# Reshaping a minibinder against proteasome assembly chaperone 3

The target was proteasome assembly chaperone 3 from Aculeata, or possibly one domain of it: MTERSCGIVTNGHHTDIVLRPYSNRTLLIVTHFKKFGTLLMINRESSVNGYSSDVFTIKTLFGSDNNDIHVAARYIAQELNIEKPLLLSIALKDYNVKTLKSIVATVNQIKSW

The starting design was a 63-residue minibinder: DEERIERIKKIIDKLLEQIKGPSFLADLIRQMAERVKAEVSTISEENLEQILMVLTELVASLQ

Structure prediction before any mutation:
Amino acid sequence: MTERSCGIVTNGHHTDIVLRPYSNRTLLIVTHFKKFGTLLMINRESSVNGYSSDVFTIKTLFGSDNNDIHVAARYIAQELNIEKPLLLSIALKDYNVKTLKSIVATVNQIKSW
Amino acid sequence: DEERIERIKKIIDKLLEQIKGPSFLADLIRQMAERVKAEVSTISEENLEQILMVLTELVASLQ
């Protein structure tokens, strides 16, 4: 099965997680209350001069666009060590670090890269 | 311009018809498509093209 899904309780909220890898990108859905929320495309930039850089380009395709969402998107992409572009659907009631750490820990347990 | 918007709405309607079943992912994709359709006139042309490509891929993946 290439699709992975689970539910966790973070900070008193049920969080649904769906991870679906494709050949050219990864879909990650992280949602409270079964809503898609904001859709973002996240790409890791590469260094051409031999020095490693963890720079991500984050583009909001649709939905609310605020600093909390962008900080969360960068944190998720960085902690998951994404190799392919990440298509992130995120709809959380809170973006506190405890919530994000729990989500990342769960996705790291089920990811295939 | 109004003809382009209507054409895009028809494309989204066709994608919505292809989404089958009561699954968590299908429900979310359907919700996304319906919101994009409702807001198509306010979404930038660049983002709309990317969103349509994403929706088409997601719907195909449900098949």

The site combined target strands, bearing Val18, Leu39, Lys59, Leu61, Phe62 and Leu87, with loops carrying Tyr22, Arg25 and the stretch from Lys34 to Gly37. The binder met it mainly through its second and third helices.

All structures and outcomes here were computed, and none was checked by experiment. Each variant was built on, and compared with, the best design up to that point, called the template.

## Helix 3 near the target's Leu87 and Arg25

The first replacement, Val54Ile in helix 3, was predicted to be helpful. Both side chains rested against the target's Leu87. Isoleucine keeps valine's branched shape and adds a carbon, so it may have filled this hydrophobic spot more fully. Ile54 entered the template.

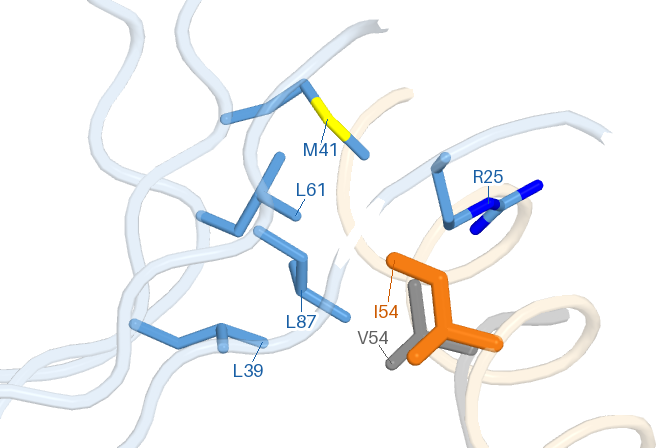
Val54Ile near Leu61 and Leu87, with the old side chain in gray, the new one in orange and target residues in blue. These views use one predicted model apiece and draw its polar contacts as dashes; the text goes by what most predictions agree on, which may be fewer bonds.

With Glu57Gln, one turn along, predicted affinity rose again. The glutamate had formed a salt bridge with the target's Arg25, whereas glutamine hydrogen-bonded to Arg25 and Asn24 and lay against Tyr22. An amide can both donate and accept hydrogen bonds, which perhaps suited this loop better than a charge. Gln57 was kept.

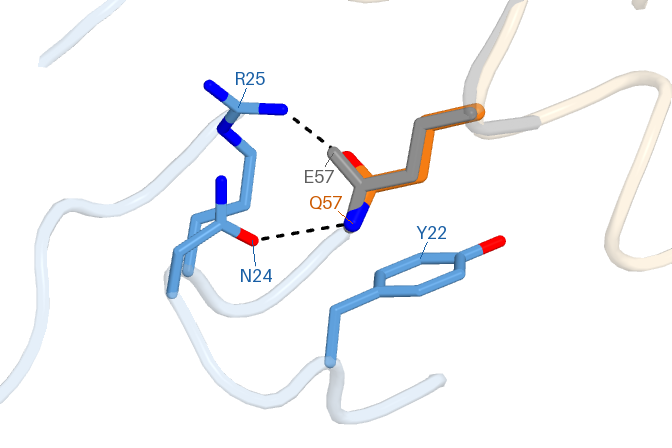
Glu57Gln beside the target's Tyr22, Asn24 and Arg25.

## Around the target's Phe62 and Tyr22

Arg35Ser, in helix 2, was predicted to be harmless but no improvement, so the template stood. Arginine had touched the target's Phe62 and hydrogen-bonded to the Gly37 backbone. Serine lost that bond but met both Phe36 and Phe62, while the binder's Leu28 lost touch with Phe36. The long, charged side chain seemed dispensable.

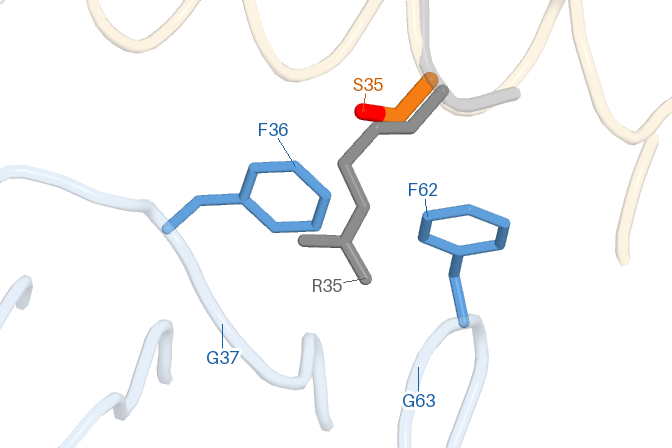
Arg35Ser with target residues Phe36, Gly37 and Phe62.

The Leu58Asp variant, in helix 3, was predicted to bind worse and was dropped. Leucine's nonpolar contact with the target's Tyr22 became a hydrogen bond, and the binder's Gln50 lost contact with target Leu61. The new bond probably could not repay the cost of drawing a carboxylate partly out of water.

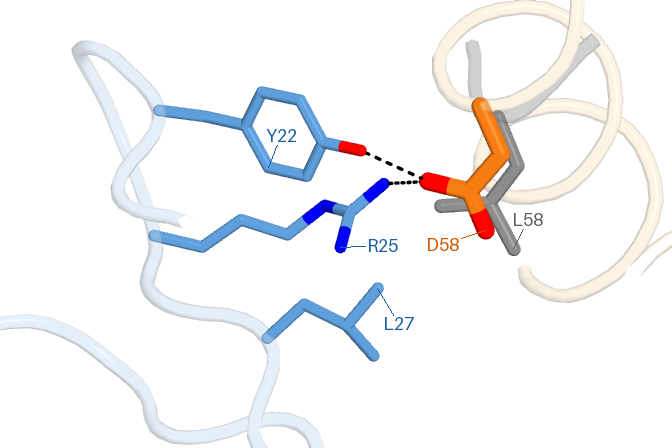
Leu58Asp near the target's Tyr22, Arg25 and Leu27.

Val36Ile, in helix 2, left predicted affinity about level and was not adopted. Either side chain leaned on the target's Phe62, and the extra carbon found no new partner. Elsewhere, the binder's Gln31 gained a hydrogen bond to the target backbone and its Asn47 lost one.

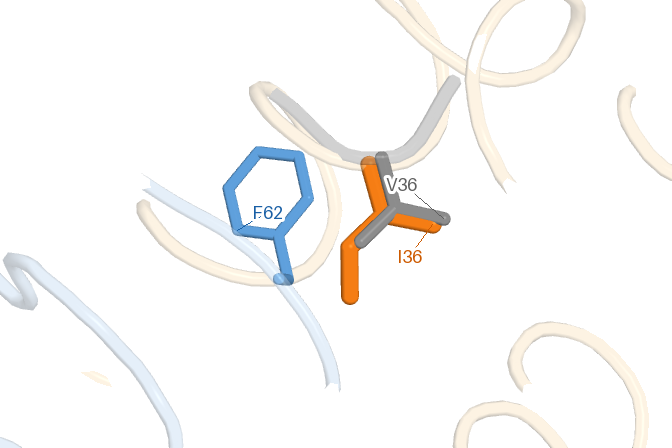
Val36Ile next to the target's Phe62.

Near the end of helix 3, Leu62Phe made no real difference to predicted binding and was set aside. Both residues only grazed the target's Arg20, suggesting that this position was too peripheral for a ring to matter.

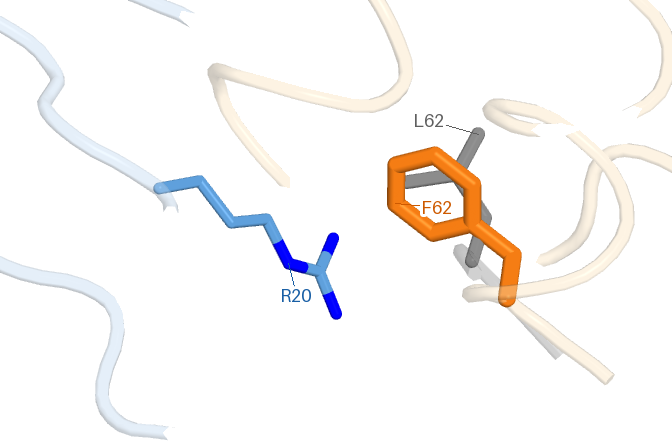
Leu62Phe and the target's Arg20.

## The loop around the target's Lys34

Gln31Tyr, in helix 2, was predicted to be harmful and was discarded. Glutamine had lain along the target's Lys35 and hydrogen-bonded to the Phe36 backbone. Tyrosine touched both residues but lacked the bond. The binder's Leu28 also lost contact with both, so the ring may have crowded out its neighbor, a loss that a new contact between binder Leu25 and target Glu3 apparently did not offset.

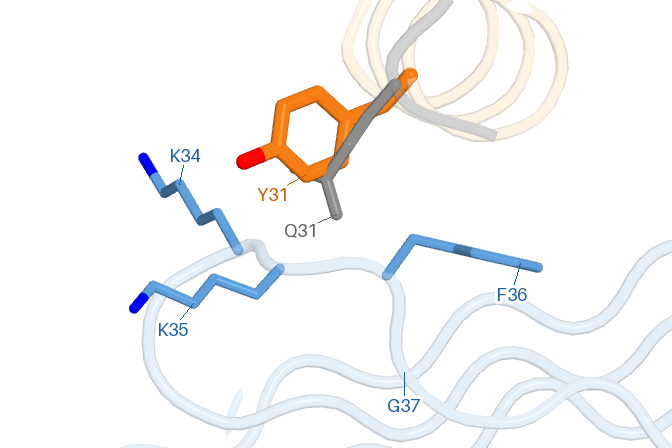
Gln31Tyr against the target loop from Lys34 to Gly37.

Predicted affinity fell when Phe24Glu in helix 2 was combined with Gln57Asp in helix 3, and neither was kept. Phe24 had covered the target's Asp16, Val18 and Lys34. Glutamate still touched Val18 and paired with Lys34, but brought its negative charge close to Asp16. Asp57 formed a salt bridge with target Arg25 while giving up Tyr22 and Asn24. The binder's Leu28 and Gln50 lost contacts too. Either replacement, or both, could have been responsible.

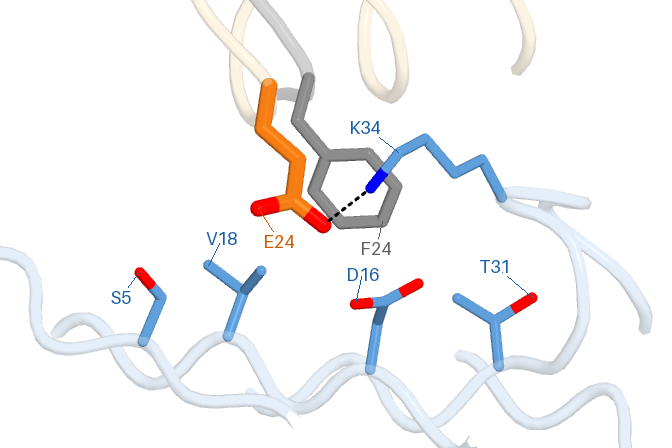
Phe24Glu among the target's Asp16, Val18, Thr31 and Lys34.

## The strand carrying the target's Lys59

Asn47Asp, early in helix 3, was predicted to bind far worse and was rejected. Asparagine had hydrogen-bonded to the target's Lys59 and the backbone of Thr60 and Leu61, while nestling against Leu61. Aspartate made only a salt bridge with Lys59. The binder's Glu46 and Gln50 also lost their links to that lysine, and its Ile43 left target Phe62. Although similar in shape, aspartate lacks the amide's hydrogen-bond donor, which probably helped anchor this whole region.

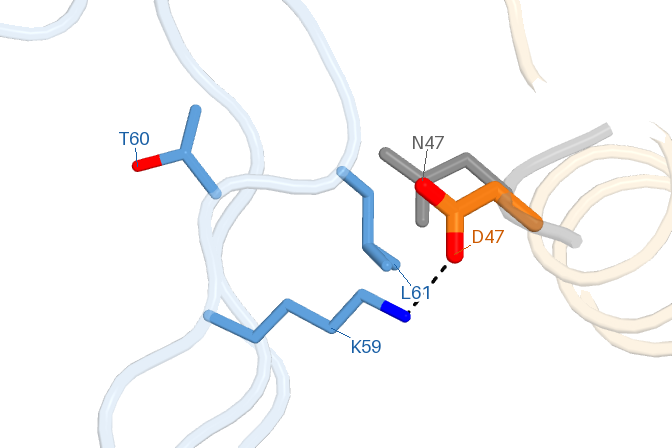
Asn47Asp beside the target's Lys59, Thr60 and Leu61.

Together, Gln50Glu and Leu58Val in helix 3 were predicted to be helpful, and both joined the template. Position 50 stayed against the target's Leu61 but traded a hydrogen bond with Lys59 for a salt bridge with Arg25. Valine preserved leucine's nonpolar contact with target Tyr22, and binder Leu25 reached target Glu3. The new charge pair was a plausible contributor, but neither replacement was tested alone.

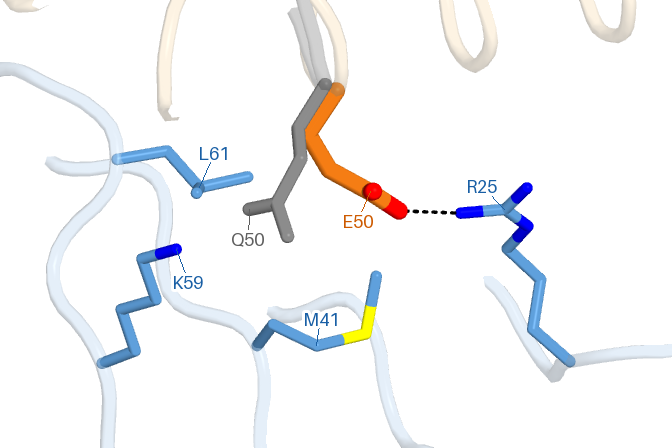
Gln50Glu with the target's Arg25, Met41, Lys59 and Leu61.

A variant carrying Glu46Lys and Asn47Ser lowered predicted affinity and went no further. Lys46 gave up the salt bridge with the target's Lys59 and hardly reached it. The shorter Ser47 lost asparagine's hydrogen bonds and merely brushed Lys59 and Leu61. The binder's Glu50 switched from target Arg25 to Lys59. A looser hold on the strand was the likely cause, though the two effects could not be separated.

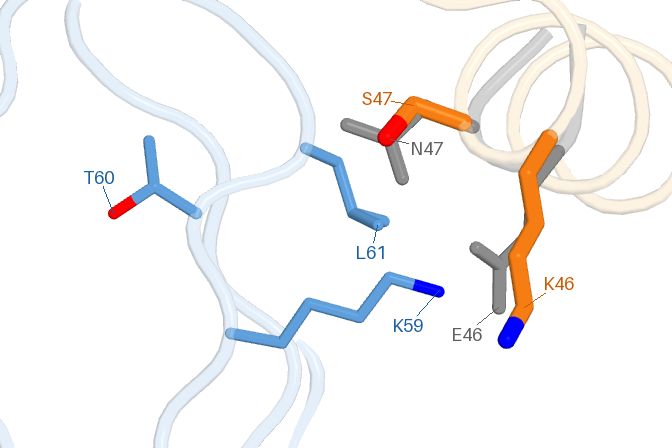
Asn47Ser and Glu46Lys near the target's Lys59, Thr60 and Leu61.

## Helix 2 from the target's Phe62 to Asp16

The Met32Phe variant was predicted to bind better and became the template. Methionine had touched the target's Phe36 and Phe62, and phenylalanine kept both while reaching Leu39. Binder residues Leu25, Ile29 and Glu50 also gained contacts, with target Val18, Phe36 and Met41 respectively. A broad, rigid ring probably fitted this aromatic patch more snugly than a flexible chain.

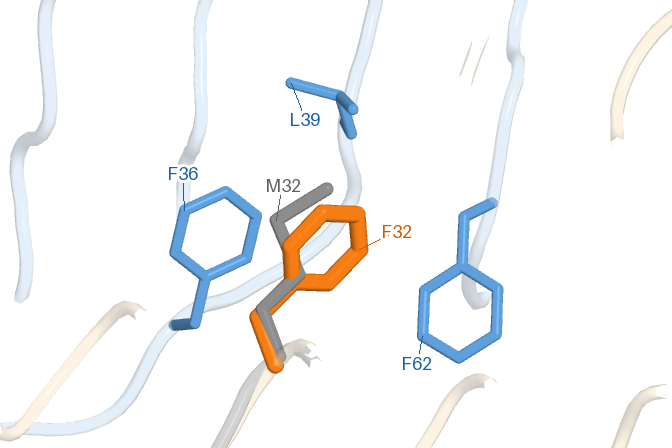
Met32Phe among the target's Phe36, Leu39 and Phe62.

Phe24Leu was predicted to be harmless, without a gain, and Phe24 stayed. Leucine covered the same target residues, Asp16, Val18 and Lys34, and the binder's Leu28 now reached Lys34 too. An aromatic ring did not appear essential here.

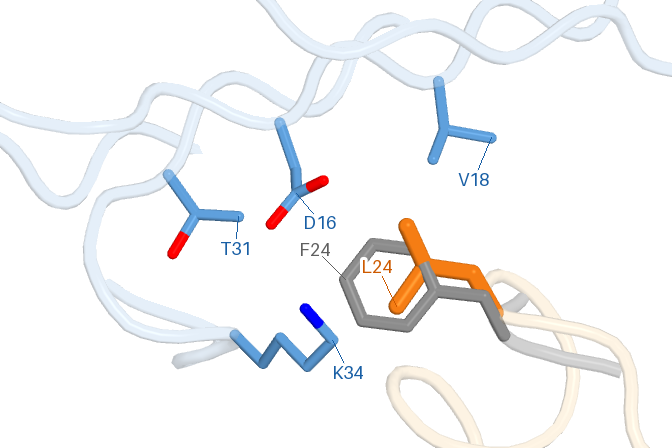
Phe24Leu near the target's Asp16, Val18 and Lys34.

Shortening the side chain one turn away, with Leu28Val, was predicted to be harmful, so leucine remained. It had spanned the target's Ile29, Lys35 and Phe36, but valine reached only Phe36. The binder's Phe24 picked up target Thr31, while its Leu25 lost Glu3 and Val18. Valine was probably too short to fill the space.

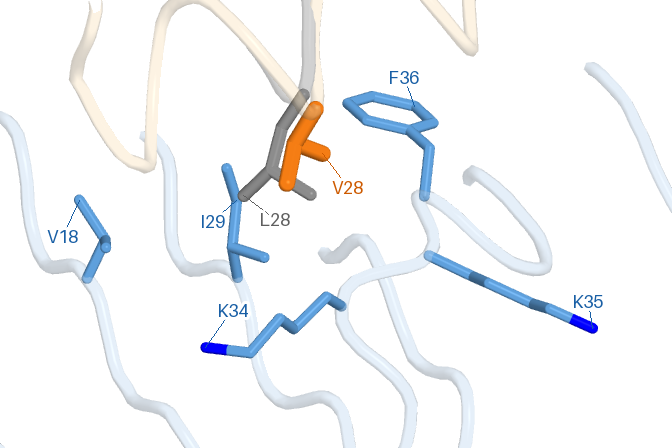
Leu28Val with the target's Ile29, Lys35 and Phe36.

Predicted affinity held steady with Phe24Tyr, which was not carried forward. Tyrosine retained the contacts with target Asp16, Val18 and Lys34 and added a hydrogen bond to Asp16. That bond may simply have replaced one with water.

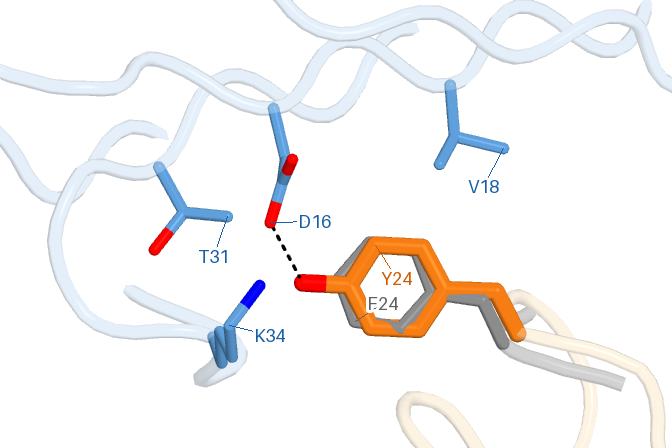
Phe24Tyr beside the target's Asp16, Val18 and Lys34.

Arg35Trp likewise left predicted binding much as it was, and the template was unchanged. Arginine's hydrogen bond to the target backbone, now at Phe36, gave way to ring contacts with Gly37, Phe62 and Gly63. As with serine, the Phe62 contact survived, suggesting a tolerant position.

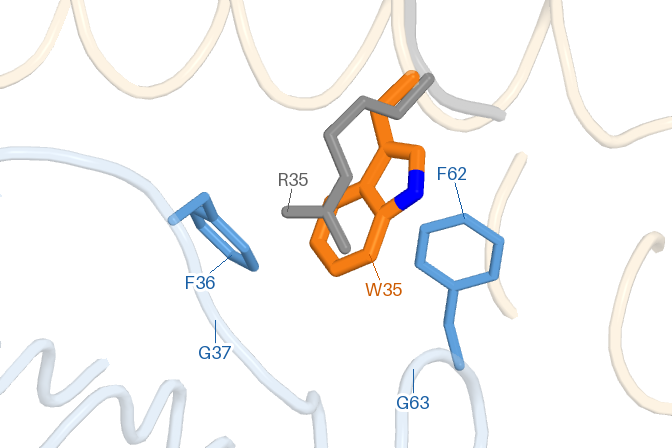
Arg35Trp near the target's Gly37, Phe62 and Gly63.

## The whole interface

The best design carried Met32Phe, Gln50Glu, Val54Ile, Glu57Gln and Leu58Val. It was predicted to bind far better than the starting design, with a confidently modelled interface.

Its sequence was: DEERIERIKKIIDKLLEQIKGPSFLADLIRQFAERVKAEVSTISEENLEEILMILTQVVASLQ

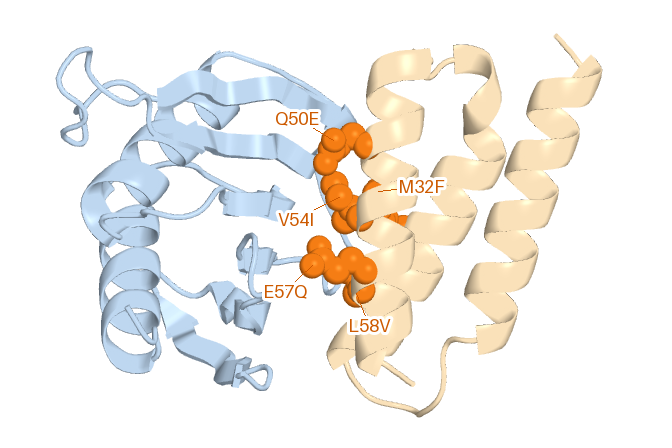
The final complex, with the target in pale blue, the binder in pale orange and side chains that differ from the start as orange spheres.

The predictions favored well-fitted hydrophobic side chains on the binder: leucine at 28 against the target's Ile29 and Phe36, phenylalanine at 32 among Phe36, Leu39 and Phe62, and isoleucine at 54 against Leu87. Position 58 suited a nonpolar residue beside target Tyr22, and position 24 accepted phenylalanine, leucine or tyrosine. Binder positions 35, 36 and 62 were indifferent to the replacements tried.

At polar spots, the predictions favored amides, above all binder Asn47 against the target's Lys59 and the adjoining backbone, along with Gln31 and Gln57 against the loops. Glu46 and Glu50 complemented the target's Lys59 and Arg25, though neither was tested alone.

The replacements to avoid, by these predictions, were aspartate at binder position 47 or 58, tyrosine at 31 and valine at 28, as well as the pairs Glu24 with Asp57 and Lys46 with Ser47. A new salt bridge was not enough when it came at the cost of backbone hydrogen bonds and close packing.